The target is a bacterial phage P1-related protein.

Target sequence: MSLPGWLPPLEELKAYGGDFSRYLEAIYQIFCTDFVESKLEFAGKRLALKRHPVIQGKEATFWHMISEGDDEAERLPDLRRSERIRWPKPIIENAADSALKVWREPKGSGHRLLIWFAEAQYLVVLDERKDYILPWTAYPVEREHQQRKLEKRWEQYSEGN

Starting binder sequence: GLSLAQIELLAWRDYDELFEVYEDRKGDVEGGNKTPEAIADVARLKAQLQVLWRIHNIAKALQ

Computed backbone of the complex, before any changes:
Amino acid sequence: MSLPGWLPPLEELKAYGGDFSRYLEAIYQIFCTDFVESKLEFAGKRLALKRHPVIQGKEATFWHMISEGDDEAERLPDLRRSERIRWPKPIIENAADSALKVWREPKGSGHRLLIWFAEAQYLVVLDERKDYILPWTAYPVEREHQQRKLEKRWEQYSEGN
Amino acid sequence: GLSLAQIELLAWRDYDELFEVYEDRKGDVEGGNKTPEAIADVARLKAQLQVLWRIHNIAKALQ
Repeated sequence: MSLPGWLPPLEELKAYGGDFSRYLEAIYQIFCTDFVESKLEFAGKRLALKRHPVIQGKEATFWHMISEGDDEAERLPDLRRSERIRWPKPIIENAADSALKVWREPKGSGHRLLIWFAEAQYLVVLDERKDYILPWTAYPVEREHQQRKLEKRWEQYSEGN
Repeated sequence: GLSLAQIELLAWRDYDELFEVYEDRKGDVEGGNKTPEAIADVARLKAQLQVLWRIHNIAKALQ
């Protein structure tokens, strides 16, 4: 296996006997440890969280990290994202590792920071603000043509950095 | 019968399989396959997943 030793194992629903309520609370505790209780930084800026809307007592950033969808009220939990909840923090922390491709690209009037882990087929997306960074979403990218588009974006935006 | 835990695991296996189909079809539409049939198929799959998620949330609220 060519994956780095700092990448933790998956946190799978089947280990909880399919009890999604227990599972959801467990992955939320992991999220809290990794993003609420930690003092992460990236590119000289601290990470913060998008709190609102708060749904089932949990911050919007948490739901972004485990769910698919554009609408905060209609997000669908995604088990593939959920089981990788331990991955975004170490990926952010190890962004200098040669296995990771990092770039900054325009988004609306601002920028996003992307960390593409090609060997694990996994993308971390951060929303860059003036004085802080919001972890925005993270998800597997398994379709080859989408992987090629990410590679091209990395090549395009990493020139001149 | 099946235990509650076994029933939940089978239901989430079905949800997960449906989710994979949904994401695959959504990916095709986002990649340019924007026929009315393809768009409607994505919407139908999303609605099915929303019903399953709503059923879970209702069951949780009754506990």

All structures and binding effects described here are computed by a prediction model, and none has been measured experimentally.

The first round changes binder phenylalanine 19 to arginine. In the binder's first helix, the phenyl ring lies against target Glu68, Leu76 and Asp78. Predicted affinity decreases, and the starting design remains the parent sequence. Arg19 forms salt bridges with both acids but leaves Leu76, and binder Tyr22 loses its hydrogen bond to Glu68. The ion pairs apparently do not repay the loss of the ring's packing.

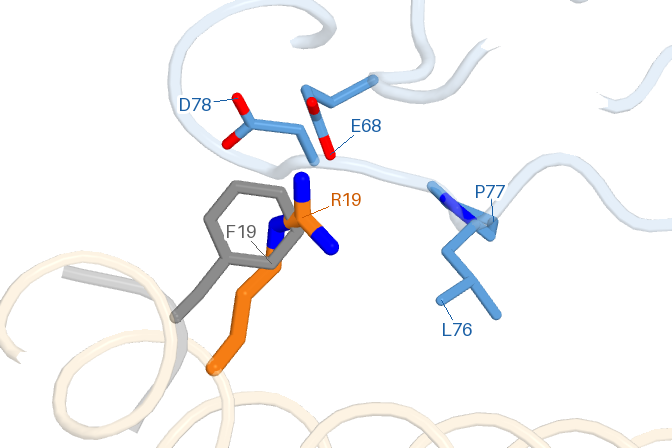
Phenylalanine 19 to arginine beside target Glu68, Leu76, Pro77 and Asp78, with the old side chain gray, the new one orange and target residues blue. Each close-up shows one of several predicted models, with close polar atoms joined by dashes; the text goes by what most predictions agree on, which may be fewer bonds.

The next round combines glutamate 23 to lysine with glycine 27 to glutamate. Binder Glu23 pairs with target Arg81 but sits near the like charge of Asp78, while Gly27 only grazes target Arg143 and Gln146. The variant is predicted to bind better and becomes the parent sequence. Lys23 forms a salt bridge with Asp78, and Glu27 forms one with Arg143. Both plausibly improve the match of charges, though their contributions cannot be separated.

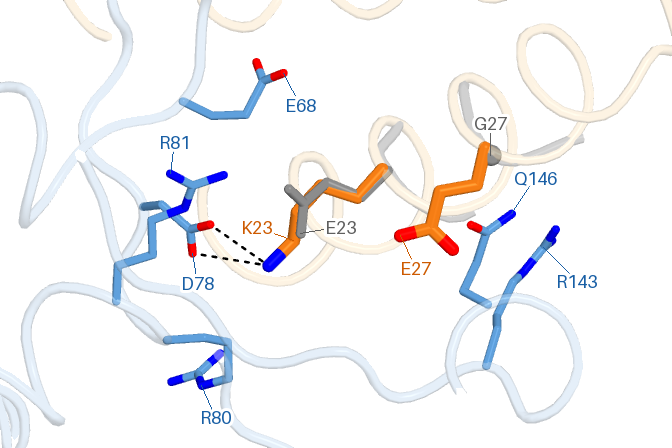
Glutamate 23 to lysine and glycine 27 to glutamate, with target Asp78, Arg81, Arg143 and Gln146 among the residues shown.

Phenylalanine 19 to aspartate replaces a ring that now touches target Glu68, Leu76, Pro77 and Asp78. Predicted affinity decreases sharply. Asp19 keeps none of that packing and brings a negative charge close to Asp78. This may explain why it costs more than arginine did: both remove the ring, but aspartate adds repulsion where arginine offered some compensation.

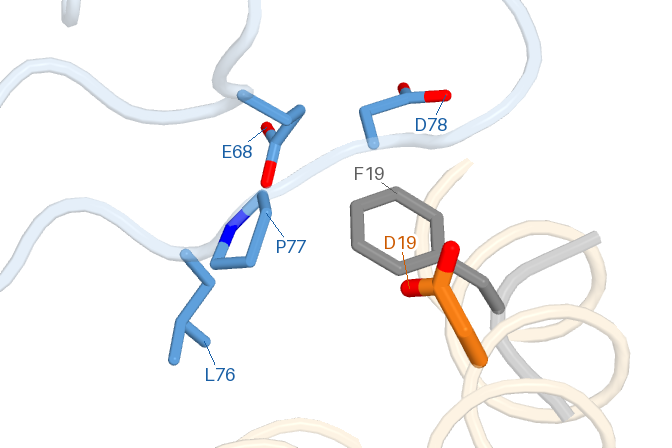
Phenylalanine 19 to aspartate, with target Glu68, Leu76, Pro77 and Asp78.

Glutamate 8 to isoleucine is paired with tyrosine 22 to phenylalanine. Binder Glu8 rests on target Gly18, near Asp19, and hydrogen bonds to the backbone of Phe20; binder Tyr22 hydrogen bonds to target Glu68. The result is expected to be a weaker binder. Ile8 finds no lasting contact, and Phe22 hardly reaches Glu68. Each substitution removes a hydrogen-bonding group, so either or both could be responsible.

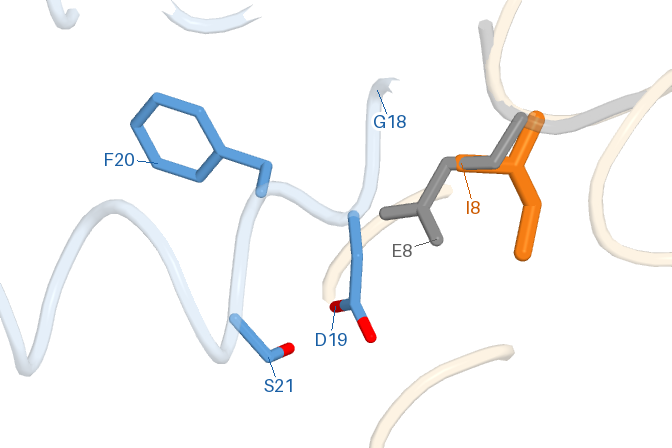
Glutamate 8 to isoleucine, with target Gly18, Asp19, Phe20 and Ser21.

Tyrosine 15 to threonine alters a first-helix residue that hydrogen bonds to the backbone of target Pro77. This variant is predicted to bind much worse. Thr15 has no stable contact with the target, and binder Gln50 comes away from target Leu76. Threonine also carries a hydroxyl, but probably holds it too near the helix to reach the target loop.

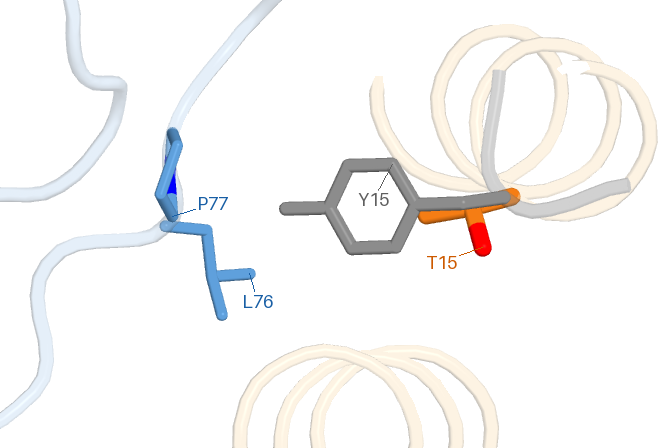
Tyrosine 15 to threonine beside target Leu76 and Pro77.

Another round changes tyrosine 15 to serine, again replacing the side chain bonded to target Pro77. There is a large decrease in predicted affinity. The variant cannot be placed reliably on the target, so its contacts cannot be interpreted, although the outcome is consistent with a need for tyrosine's length and bulk.

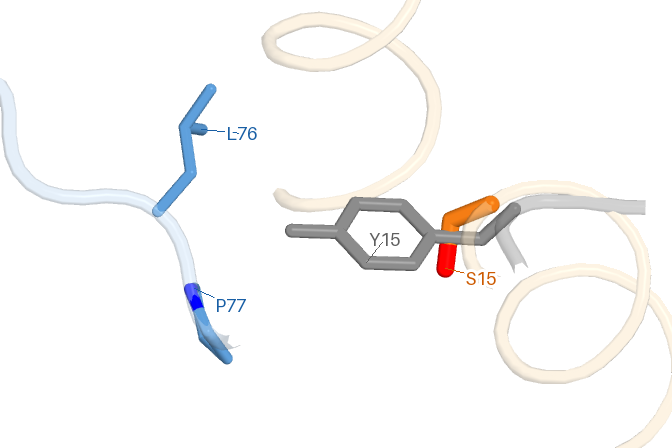
Tyrosine 15 to serine, superimposed on the pose of the parent sequence, with target Leu76 and Pro77.

In the second helix, histidine 56 to methionine exchanges a ring that leans on target Phe20. A much weaker binder is expected. Met56 still touches Phe20, while binder Lys60 loses its hydrogen bond to target Gln56 and binder Glu8 moves from target Gly18 and Phe20 to Ser21. These scattered changes do not clearly explain so large an effect.

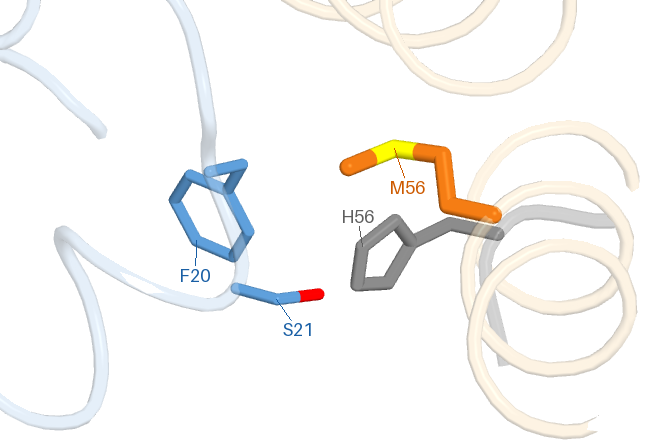
Histidine 56 to methionine, with target Phe20 and Ser21.

Lysine 23 to histidine acts on the side chain that lies against target Asp78 and pairs with its charge. Predicted affinity decreases. His23 makes no persistent contact, and binder Phe19 slips off target Leu76. Histidine is shorter than lysine and mostly uncharged at neutral pH, which likely makes it a poorer partner for the carboxylate.

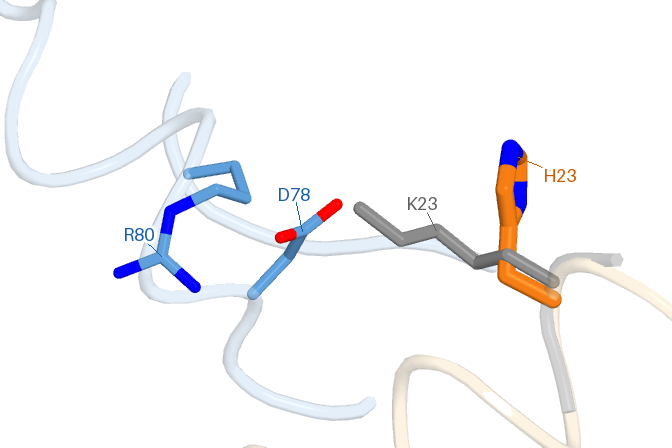
Lysine 23 to histidine near target Asp78 and Arg80.

The following substitution is aspartate 24 to glutamine. In the current parent sequence, Asp24 hydrogen bonds to target Arg143 through its own backbone. Predicted affinity is essentially unchanged, and aspartate stays. Gln24 makes the same bond, presumably because a main-chain interaction depends little on the side chain.

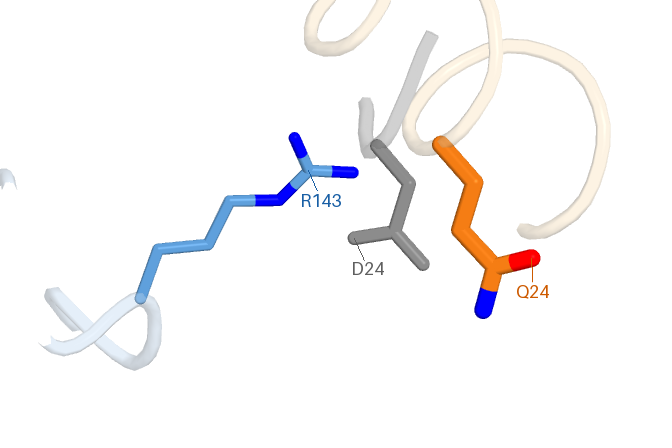
Aspartate 24 to glutamine beside target Arg143.

Tyrosine 15 to methionine puts a long, flexible side chain in place of the one bonded to the backbone of target Pro77. The design is predicted to bind far worse. Met15 reaches target Leu76 but lacks the hydrogen bond, and binder Trp53 loses contact with target Trp63. Together with threonine and serine, this suggests that neither a hydroxyl nor nonpolar length suffices alone. Tyrosine supplies both, on a rigid ring.

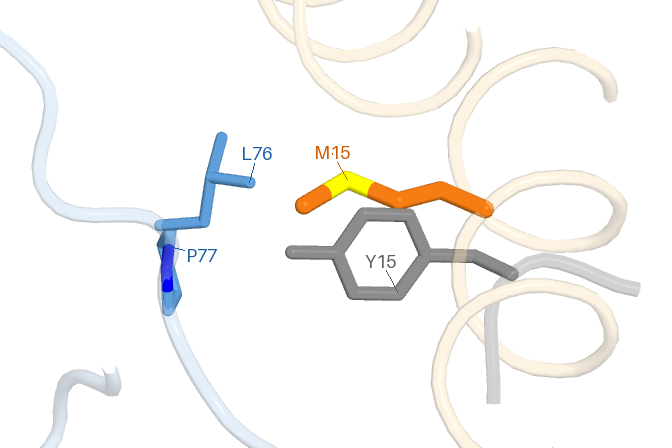
Tyrosine 15 to methionine, with target Leu76 and Pro77.

Glutamate 27 to aspartate shortens an acid that rests against target Arg143 in a salt bridge. The variant is expected to bind about as well, and the parent sequence is retained. Asp27 preserves both interactions and adds a hydrogen bond to target Gln146, while binder Glu20 loses its salt bridge to target Arg80. An acid of either length seems adequate here.

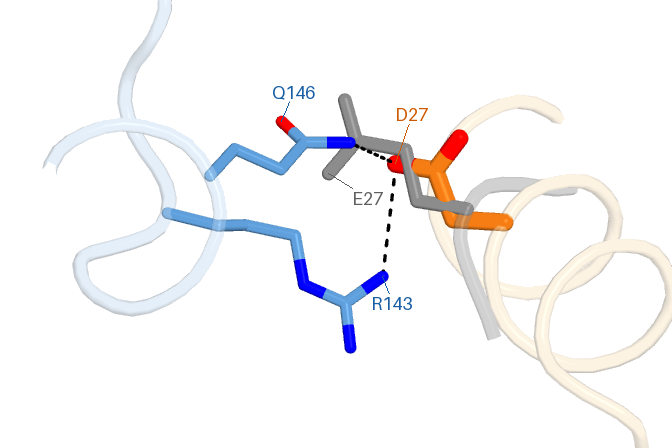
Glutamate 27 to aspartate, with target Arg143 and Gln146.

Aspartate 28 to asparagine neutralizes another binder acid paired with target Arg143. Predicted affinity holds about level, and the substitution is not carried forward. Asn28 only brushes the arginine, while binder Glu27 gains contact with target Gln146. The lost salt bridge may be dispensable because Glu27 still engages Arg143.

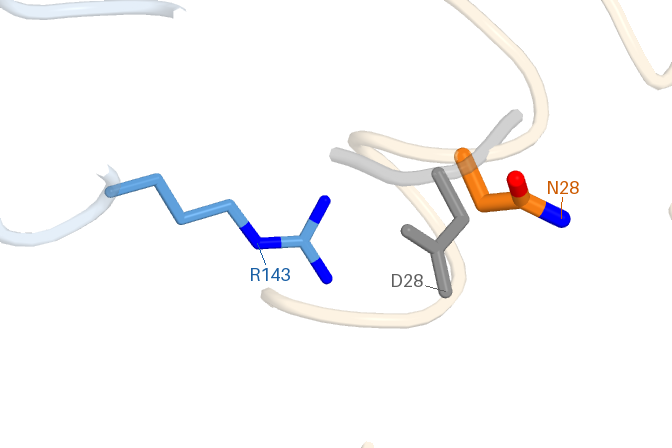
Aspartate 28 to asparagine beside target Arg143.

Aspartate 24 to tyrosine places a ring on the residue whose backbone bonds to target Arg143. No appreciable change in affinity is predicted, so Asp24 remains. Tyr24 keeps the bond and lies against the arginine, while binder Asp16 loses its packing with target Leu79. The position appears to have room for bulk without a net benefit from it.

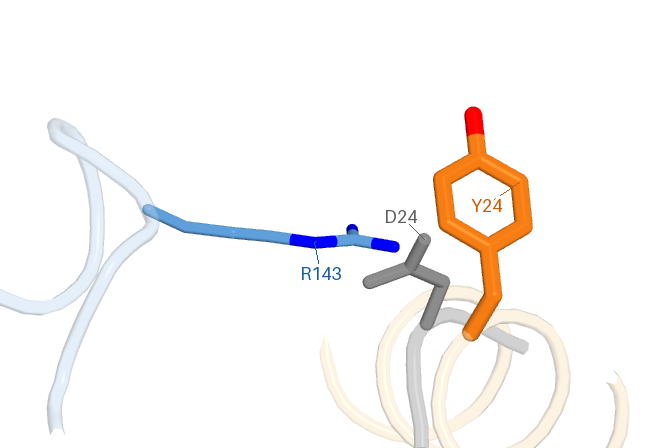
Aspartate 24 to tyrosine, with target Arg143.

Lysine 23 to arginine changes the cation paired with target Asp78. Predicted affinity increases, making this variant the parent sequence. Arg23 keeps the salt bridge and also lies against target Arg80, despite their like charges. Flat guanidinium groups can associate when a carboxylate is nearby, which may account for the gain. Other shifts could contribute: binder Glu8 now bonds to target Ser21, and binder Leu9 and Tyr15 touch target Asp19 and Leu76, respectively.

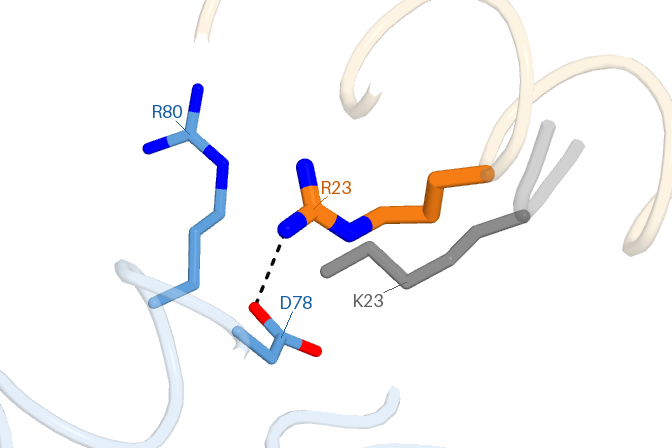
Lysine 23 to arginine, with target Asp78 and Arg80.

Aspartate 24 to glutamine is then made in this parent sequence, where Asp24 has a salt bridge to target Arg143 as well as its backbone bond. The variant is predicted to bind worse. Gln24 retains only the backbone bond. The same substitution was neutral earlier, probably because there was then no salt bridge to lose.

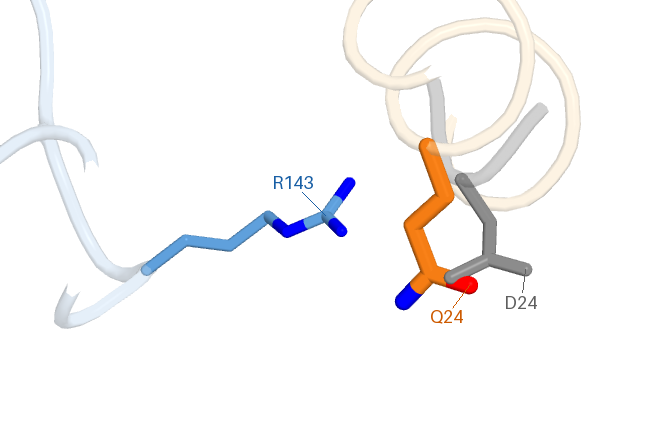
Aspartate 24 to glutamine near target Arg143.

Tryptophan 53 to phenylalanine changes a second-helix residue nestled among target Phe20, Trp63 and Pro77. Predicted affinity decreases steeply. Phe53 touches Phe20 and Pro77 but no longer Trp63, and the binder shifts on the target, rearranging contacts near the start of its first helix. The larger indole likely sets the binder's position by spanning the whole patch.

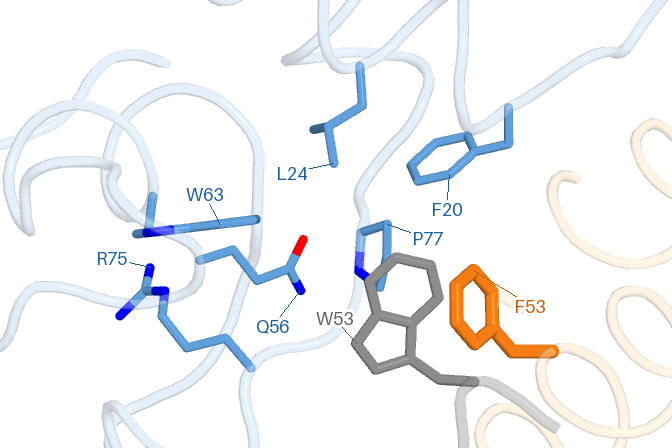
Tryptophan 53 to phenylalanine, with target Phe20, Leu24, Gln56, Trp63, Arg75 and Pro77.

Glutamate 8 to leucine and aspartate 24 to glutamate share a round. Binder Glu8 hydrogen bonds to target Ser21 near the like charge of Asp19, and binder Asp24 holds target Arg143 by both backbone and side chain. The pair is expected to give a weaker binder. Leu8 makes no steady contact, binder His56 also loses its bond to Ser21, and Glu24 keeps only the backbone bond despite its charge. Lost polar interactions at either position could explain the result.

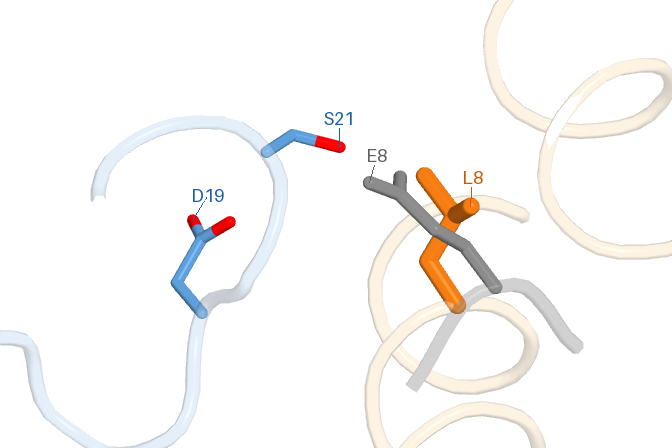
Glutamate 8 to leucine, with target Asp19 and Ser21.

Alanine 5 to lysine changes a residue early in the first helix that has no regular contact with the target. The variant is expected to be a stronger binder and is kept. Lys5 reaches target Asp19 and forms a salt bridge, although binder Lys60 loses one with target Glu25. The added positive charge may also ease the repulsion between Asp19 and binder Glu8.

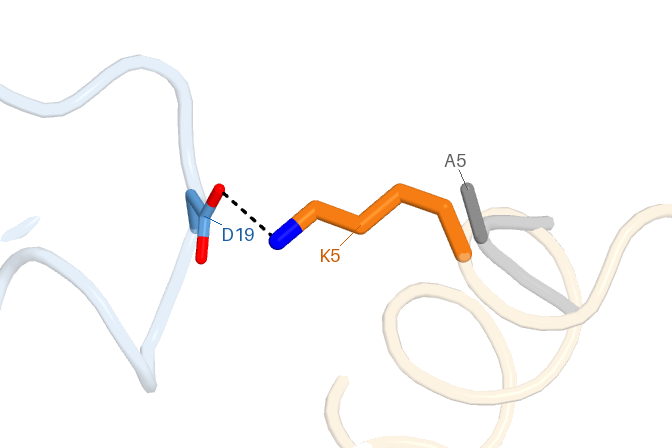
Alanine 5 to lysine beside target Asp19.

The best design of the series carries alanine 5 to lysine, glutamate 23 to arginine and glycine 27 to glutamate. Its interface is modelled with confidence, and it is predicted to bind far better than the starting design.

Final binder sequence: GLSLKQIELLAWRDYDELFEVYRDRKEDVEGGNKTPEAIADVARLKAQLQVLWRIHNIAKALQ

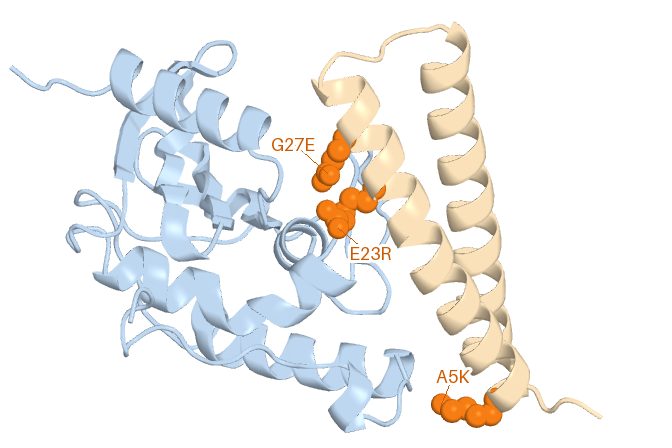
The whole final complex, with the target pale blue, the binder pale orange and the side chains that differ from the start as orange spheres.

Against this target, the predictions favor an aromatic center. Binder Trp53 spans target Phe20, Trp63 and Pro77, binder Tyr15 reaches the backbone of Pro77, and binder Phe19 lies against target Glu68 and Asp78. Histidine is strongly preferred to methionine at binder position 56, for reasons the contacts leave unclear.

Around that center, they favor complementary charges: lysine at binder position 5 for target Asp19, either acid at 27 for target Arg143, and aspartate at 24 when its side chain also pairs with that arginine. At binder position 23, near target Asp78 and Arg80, arginine ranks above lysine and lysine above histidine, although the final model retains only the contact with Arg80. The charge at binder position 28 appears less important.

The changes to avoid, as predicted, are a smaller ring at binder position 53, a short or nonaromatic residue at 15, and a charge of either sign at 19. Nonpolar residues at position 8 also call for caution, though they were tried only alongside other substitutions.